# Side-chain changes in a nanobody against an Xcc1710-like domain

An arginine on a target helix stood out at this site, meeting both an acidic and an aliphatic side chain of the starting nanobody (VHH). The target was an Xcc1710-like domain-containing protein from a Pseudomonadota bacterium, possibly represented by a single domain. No binding measurements enter this account; every structure and effect is a prediction.

Target sequence: MKLHEHIQRHMNLVSRYGPAGIEVNGMNHARPLILAPGFIHADWIAGPEQLTPESLAPLWPLDPRVVLVGATGVAVAGLKSLRSFLATRQVALEVMDLGAACRTYNVLAQEERQVVALLFPS

Starting nanobody: DVQLVESGGGLVQPGGSLRLSCAASGDISGVIIQGWYRQAPGKQRELVATIRGSGITYYADSVKGRFTISRDNAKNTVYLQMNSLRPEDTAVYYCNAAIDLSPDEMELYWGQGTLVTVSS

Backbone model:
């Protein structure tokens, strides 16, 4: 019995967001992260202007159907090529403020939708 | 500021029923979604059911048709009615609530859990 009991897995949910950042699993994140119900990747790119199909490589094993981009003041034009790329994989891209992304992520994750959030705290 | 307290757990025979309550104190006017989760010994915490502030519900496949989530806004209480209970439903049940504190702040609150044991 040395299997699943010592490797505890749980659904990742945003437990708090605010001026200090985004809290997940008791840890506050003041830097960009990739968040999914079973996956979290911090220390990623520096901001949404650096999003590329290459930077999204960690997402593909997660088999997302919806990708949320949460950032304050994000430039929509910088995301057009990414939206087109994701569309070729039948993945929807939704761009919104950070708070909206955290709230939408929690709802979709709790409803077992295949969601990945790309969150850019300030 | 918000606290969630579960109650209603206990020992019940297979095929029996139990109703769990999750009473909230504090200001919950900003509720986005509330839910019930469970964790059996040696297993990860899993979703059971959710209810949005709008009243839209969602159920995990393992409990569909047997469990019902509901909310009584006058009592600030969310219920989980559990029917046709099976030994595999044995777990500690936790409620949670995601609540908007302001336009720029949200917090997810968890209760302490209530034990449900289903055995003959």
């Amino acid at each position: 019995m040395k299997l699943h009991e010592h490797i505890q897995r749980h659904m990742n949910l945003v437990s708090r967001y605010g001026p200090a950042g985004i809290e997940v699993n008791g840890m506050n994140h003041a830097r960009p992260l990739i968040l999914a119900p079973g996956f979290i990747h911090a220390d990623w790119i520096a901001g949404p202007e650096q999003l590329t199909p290459e930077s999204l490589a960690p997402l593909w094993p997660l088999d997302p159907r919806v990708v949320l981009v949460g950032a304050t003041g994000v430039a929509v034009a910088g995301l057009k090529s990414l939206r087109s790329f994701l569309a070729t994989r039948q993945v929807a891209l939704e761009v919104m403020d950070l708070g909206a992304a955290c709230r939408t992520y929690n709802v979709l994750a709790q409803e077992e939708r295949q969601v990945v959030a790309l969150l850019f705290p300030s | 500021d918000v606290q969630l307290v579960e109650s209603g757990g206990g020992l019940v025979q297979p095929g029996g029923s139990l109703r769990l309550s999750c009473a909230a104190s504090g200001d919950i006017s900003g509720v986005i979604i509330q839910g019930w989760y469970r964790q059996a010994p040696g297993k990860q915490r899993e979703l059971v059911a959710t209810i949005r502030g709008s009243g839209i519900t969602y159920y995990a496949d393992s409990v569909k048709g047997r469990f019902t989530i509901s909310r009584d806004n006058a009592k600030n209480t969310v219920y989980l009615q559990m029917n046709s209970l099976r030994p595999e439903d044995t777990a500690v049940y936790y409620c949670n609530a995601a609540i908007d504190l302001s336009p720029d702040e949200m917090e997810l609150y968890w209760g302490q859990g209530t034990l449900v044991t289903v055995s003959s």

Numbering is sequential along each chain, not by an antibody scheme. Initially, the binder's CDR1, CDR2 and framework faced the target stretch from that arginine, Arg103, to Glu112, while CDR3 paired with the strand from Ser15 to Tyr17. Each mutant was made from, and compared with, the best design so far, called the reference.

## 1. Leu108Arg

Leu108Arg in CDR3 was computed to be unfavorable. The leucine had rested against target Leu13 and Ser15, with a backbone hydrogen bond to Ser15, whereas the mutant could not be placed reliably. A long, charged side chain probably suited this partly nonpolar spot poorly.

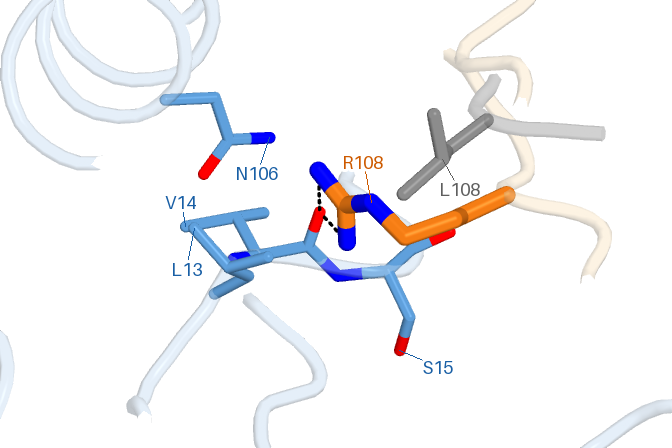
Binder Leu108Arg near target Leu13, Val14, Ser15 and Asn106, with the old side chain gray, the new one orange and target residues blue. Throughout, dashed lines are the polar contacts of just the one model drawn; a bond that most other predictions lack is treated as absent in the text.

## 2. Tyr58His

The CDR2 change Tyr58His was computed to be favorable. Tyrosine had contacted target Glu111 and Glu112 and hydrogen-bonded to the latter. Histidine kept that bond and the Glu111 contact, and added a hydrogen bond to the Glu111 backbone. Its smaller ring, with two nitrogens, may have been better placed for polar bonding in this acidic patch. The mutant became the reference.

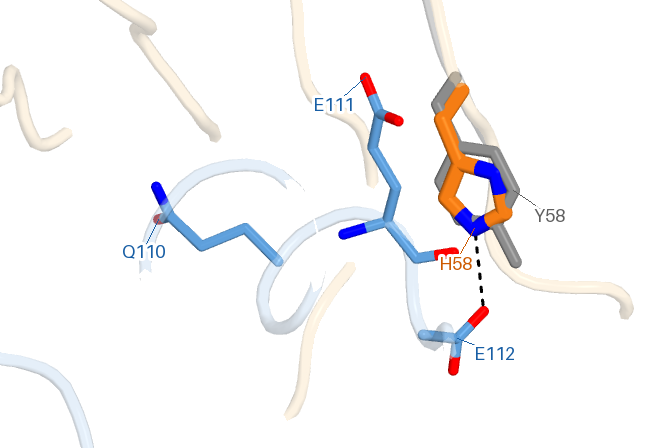
Binder Tyr58His with target Gln110, Glu111 and Glu112.

## 3. Glu105Asp

An unfavorable effect was computed for Glu105Asp in CDR3. Glutamate had lain against target Pro19, but aspartate, one methylene shorter, only grazed Arg16 and Tyr17. Binder Gln44 and Arg45 gained hydrogen bonds to the backbone of target Gln8 and Arg9, respectively, without rescuing the design. Since the charge was unchanged, lost reach was the likely cost.

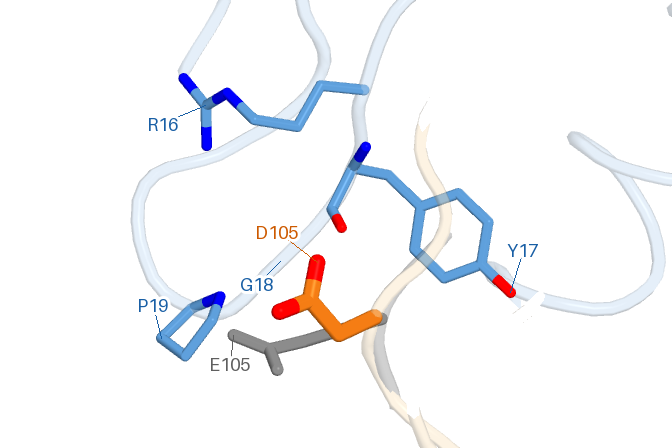
Binder Glu105Asp beside target Arg16, Tyr17, Gly18 and Pro19.

## 4. Tyr59Lys

Tyr59Lys in CDR2 was computed to be about neutral and was not retained. Tyrosine had only brushed target Glu112, and lysine made no lasting contact. The new positive charge apparently lay too far from the acidic patch to help.

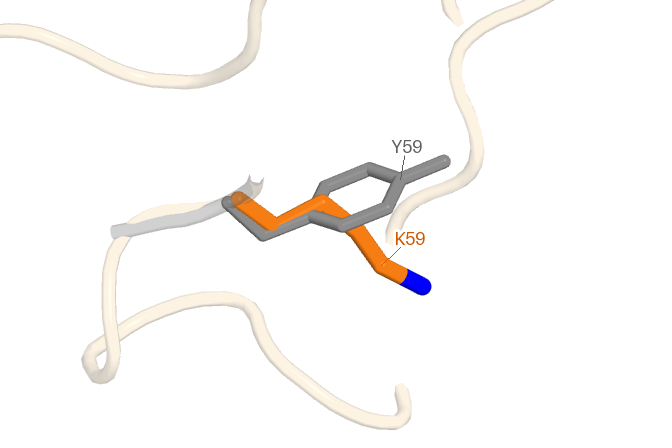
Binder Tyr59Lys, with no target residue close enough to be drawn.

## 5. Ile33Leu

In CDR1, Ile33Leu was computed to be strongly unfavorable. Isoleucine had sat against Val107 and Gln110 on the target helix; with leucine, no dependable complex emerged. The two residues are isomers of similar hydrophobicity, so the position of the branch probably mattered, either for fitting the helix or for shaping the binder's loop.

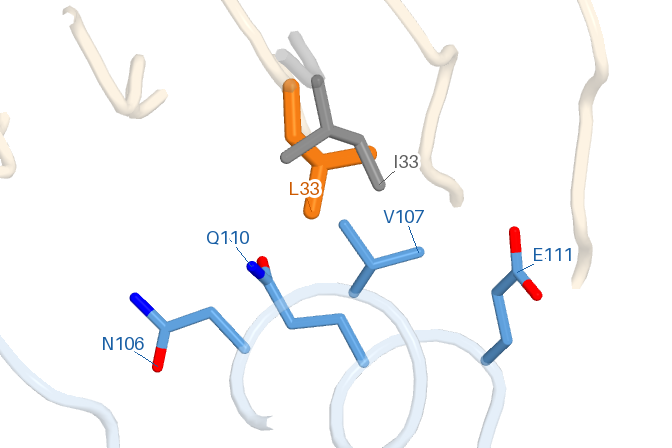
Binder Ile33Leu facing target Asn106, Val107, Gln110 and Glu111.

## 6. Arg52His

A large unfavorable effect was computed for Arg52His in CDR2. Arginine had contacted target Val107 and formed a salt bridge with Glu111, despite the like charge of target Arg113 nearby. The mutant's binding mode was uncertain. Histidine, shorter and mostly uncharged at neutral pH, presumably could not sustain the salt bridge.

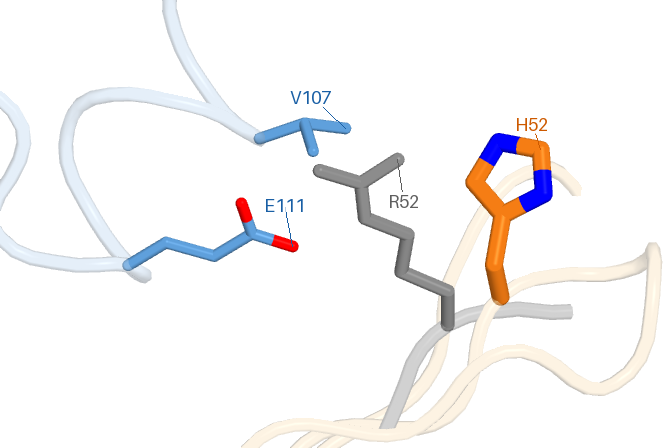
Binder Arg52His with target Val107 and Glu111.

## 7. Leu108Ile

Leu108Ile was computed to be unfavorable. Like leucine, isoleucine touched target Leu13 and Ser15 and kept the backbone hydrogen bond to Ser15, so the contacts did not explain the decline. Branching closer to the backbone may have made a subtly poorer fit.

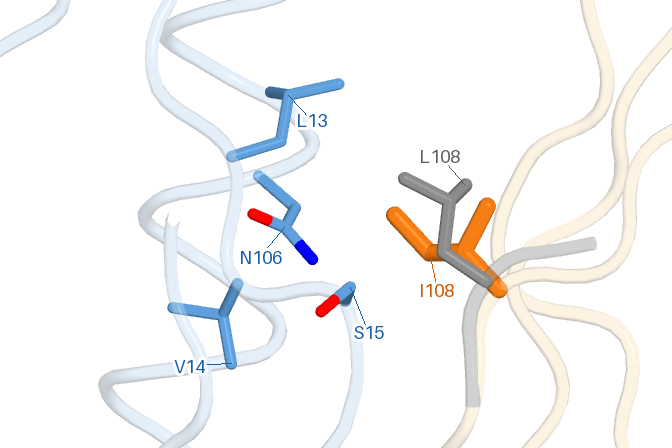
Binder Leu108Ile near target Leu13, Val14, Ser15 and Asn106.

## 8. Thr50Val

The computed effect of Thr50Val in CDR2 was negligible, and the reference stood. Both residues leaned on target Gln110. Valine has nearly the shape of threonine, with a methyl in place of the hydroxyl, which suggested that this contact depended more on shape than on polarity.

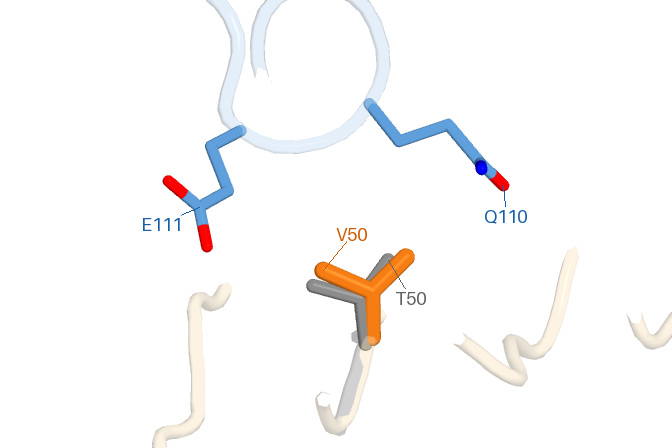
Binder Thr50Val beside target Gln110 and Glu111.

## 9. Ile56Arg

Ile56Arg, also in CDR2, was computed to make little difference and was set aside. Neither side chain engaged the target consistently, which probably explained why so different a chemistry was tolerated.

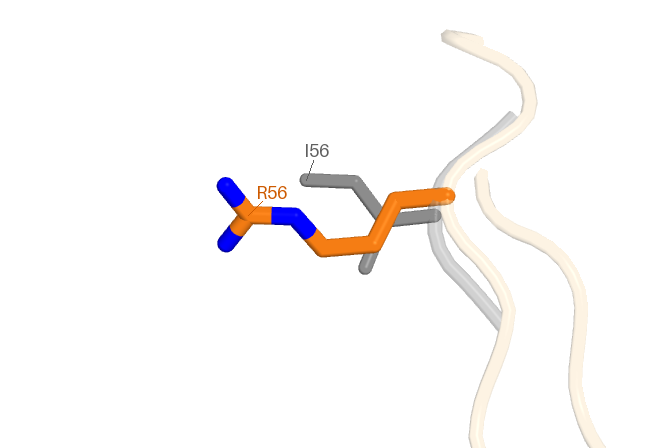
Binder Ile56Arg, with no target residue near enough to be shown.

## 10. Leu108His

Leu108His was computed to be highly unfavorable. Leucine's contacts with target Leu13 and Ser15 gave way to a model with no trustworthy placement. A flat, polar ring seemed a poor substitute for an aliphatic side chain. Together with the arginine and isoleucine mutants, this suggested that the position needed both leucine's nonpolar character and its shape.

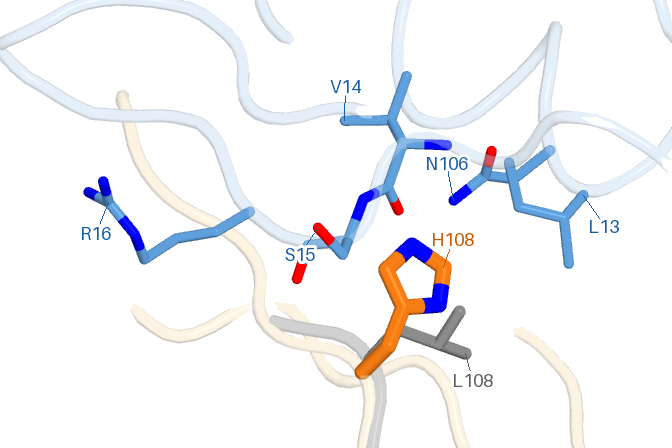
Binder Leu108His, laid onto the earlier design's pose, with target Leu13, Val14, Ser15, Arg16 and Asn106.

## 11. Met106Trp

For Met106Trp in CDR3, the computed effect was strongly unfavorable. Methionine had nestled against target Val14 and Tyr17, with a backbone hydrogen bond to Tyr17. The mutant could not be positioned with confidence. The rigid double ring of tryptophan may have been too large for the space between the target's strand and helix.

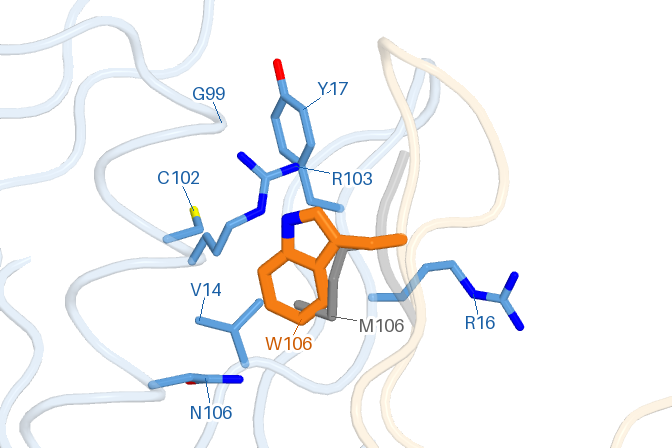
Binder Met106Trp among target Val14, Arg16, Tyr17, Gly99, Cys102, Arg103 and Asn106.

## 12. Met106Phe

Met106Phe was computed to be strongly favorable. Phenylalanine preserved methionine's contacts with target Val14 and Tyr17, including the backbone hydrogen bond, and also reached Cys102 and Arg103 on the helix. The backbone of binder Pro103 gained a hydrogen bond to target Arg103. A single aromatic ring appeared to fill a pocket that methionine underfilled and tryptophan overfilled. This mutant, which also carried His58, became the reference.

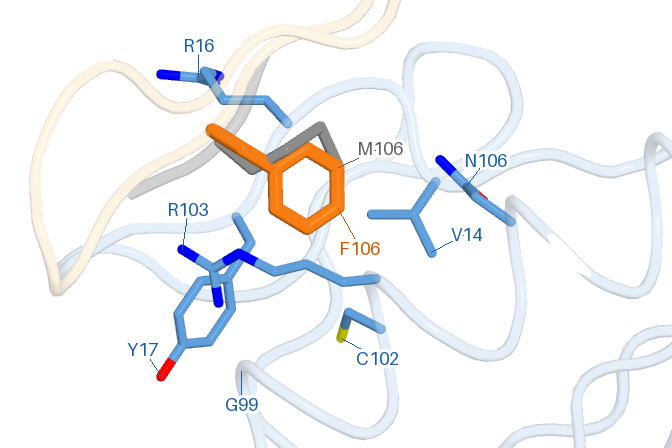
Binder Met106Phe among target Val14, Arg16, Tyr17, Gly99, Cys102, Arg103 and Asn106.

## 13. Ile32Met

The CDR1 change Ile32Met was computed to be unfavorable. Both side chains lay against target Arg103, and target Arg16 even gained a salt bridge with binder Glu105 and closer contact with binder Glu107. The contacts therefore did not account for the result. Flexible methionine may have supported Arg103 less firmly than branched isoleucine.

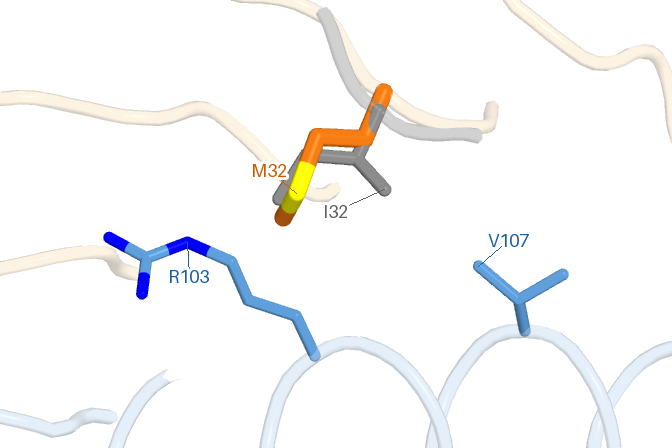
Binder Ile32Met with target Arg103 and Val107.

## 14. Ala98Leu

A favorable effect was computed for Ala98Leu in CDR3. Alanine had made no persistent target contact, whereas leucine reached Asn106 on the target helix. The larger side chain probably filled a gap, showing how a nonpolar group can usefully lie against a polar residue. The change joined His58 and Phe106 in the reference.

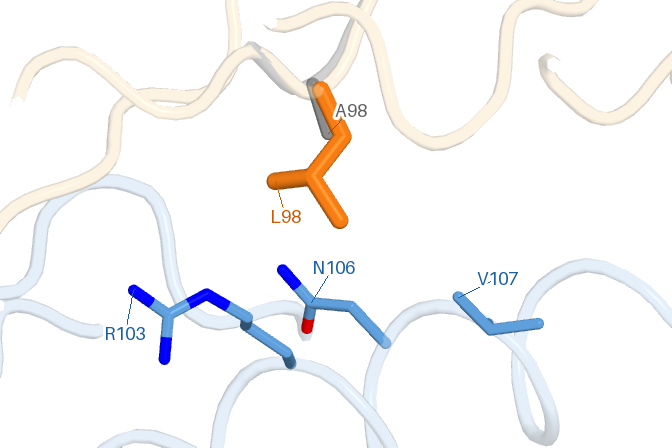
Binder Ala98Leu facing target Arg103, Asn106 and Val107.

## 15. Ile32Ser

Ile32Ser was computed to be unfavorable by a wide margin. Serine lost isoleucine's contact with target Arg103, and the hydrogen bond from that arginine to the backbone of binder Pro103 also disappeared. Nonpolar bulk here probably helped hold the arginine in place, a role that methionine filled imperfectly and small, polar serine hardly at all.

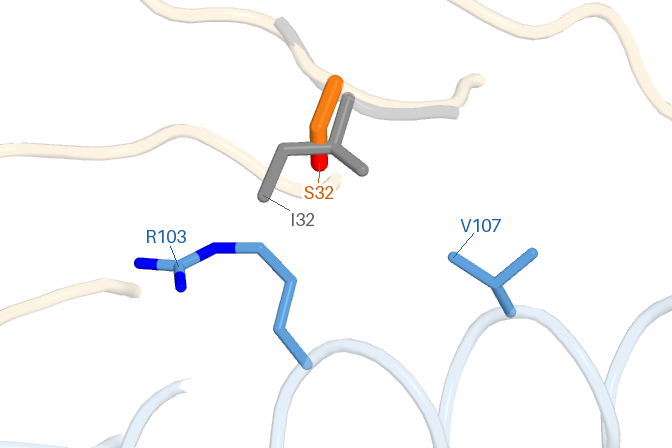
Binder Ile32Ser with target Arg103 and Val107.

## The final design and what the target favors

The best design was Tyr58His + Ala98Leu + Met106Phe. It was computed to be far more favorable than the starting nanobody, and its interface was predicted with confidence.

Final nanobody: DVQLVESGGGLVQPGGSLRLSCAASGDISGVIIQGWYRQAPGKQRELVATIRGSGITHYADSVKGRFTISRDNAKNTVYLQMNSLRPEDTAVYYCNALIDLSPDEFELYWGQGTLVTVSS

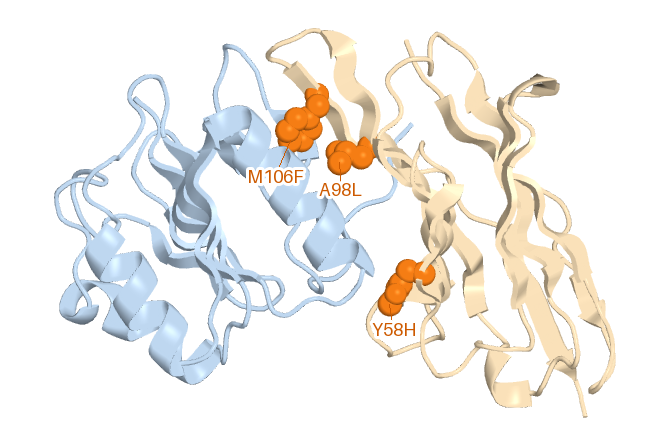
The whole final complex, with the target pale blue, the binder pale orange and the side chains that differ from the start as orange spheres.

Along the target strand, the predictions favored a CDR3 that paired backbone to backbone with Ser15 and Tyr17. Binder position 106 was best served by phenylalanine, bridging target Val14 and Tyr17 to Cys102 and Arg103, and position 108 by leucine against target Leu13. Glutamate at binder position 105 reached target Pro19.

Along the helix, they favored aliphatic side chains of particular shapes: binder Ile32 against target Arg103, Ile33 against Val107, and Leu98 against Asn106. At the acidic end, they favored binder Arg52 for its salt bridge with target Glu111, and His58 for its hydrogen bonds to Glu111 and Glu112. Binder Asp100 and Glu107 formed salt bridges with target Arg103 and Arg16, respectively, and framework Tyr37 hydrogen-bonded to target Gln110, although these positions were not varied.

The predictions argued against oversizing binder position 106, placing polar or charged groups at 108, and shortening 32, 52 or 105. Even exchanges among similar nonpolar residues were disfavored at 32, 33 and 108. Valine at 50 was tolerated, while positive charges at 56 and 59, which found no partner on the target, brought no predicted benefit.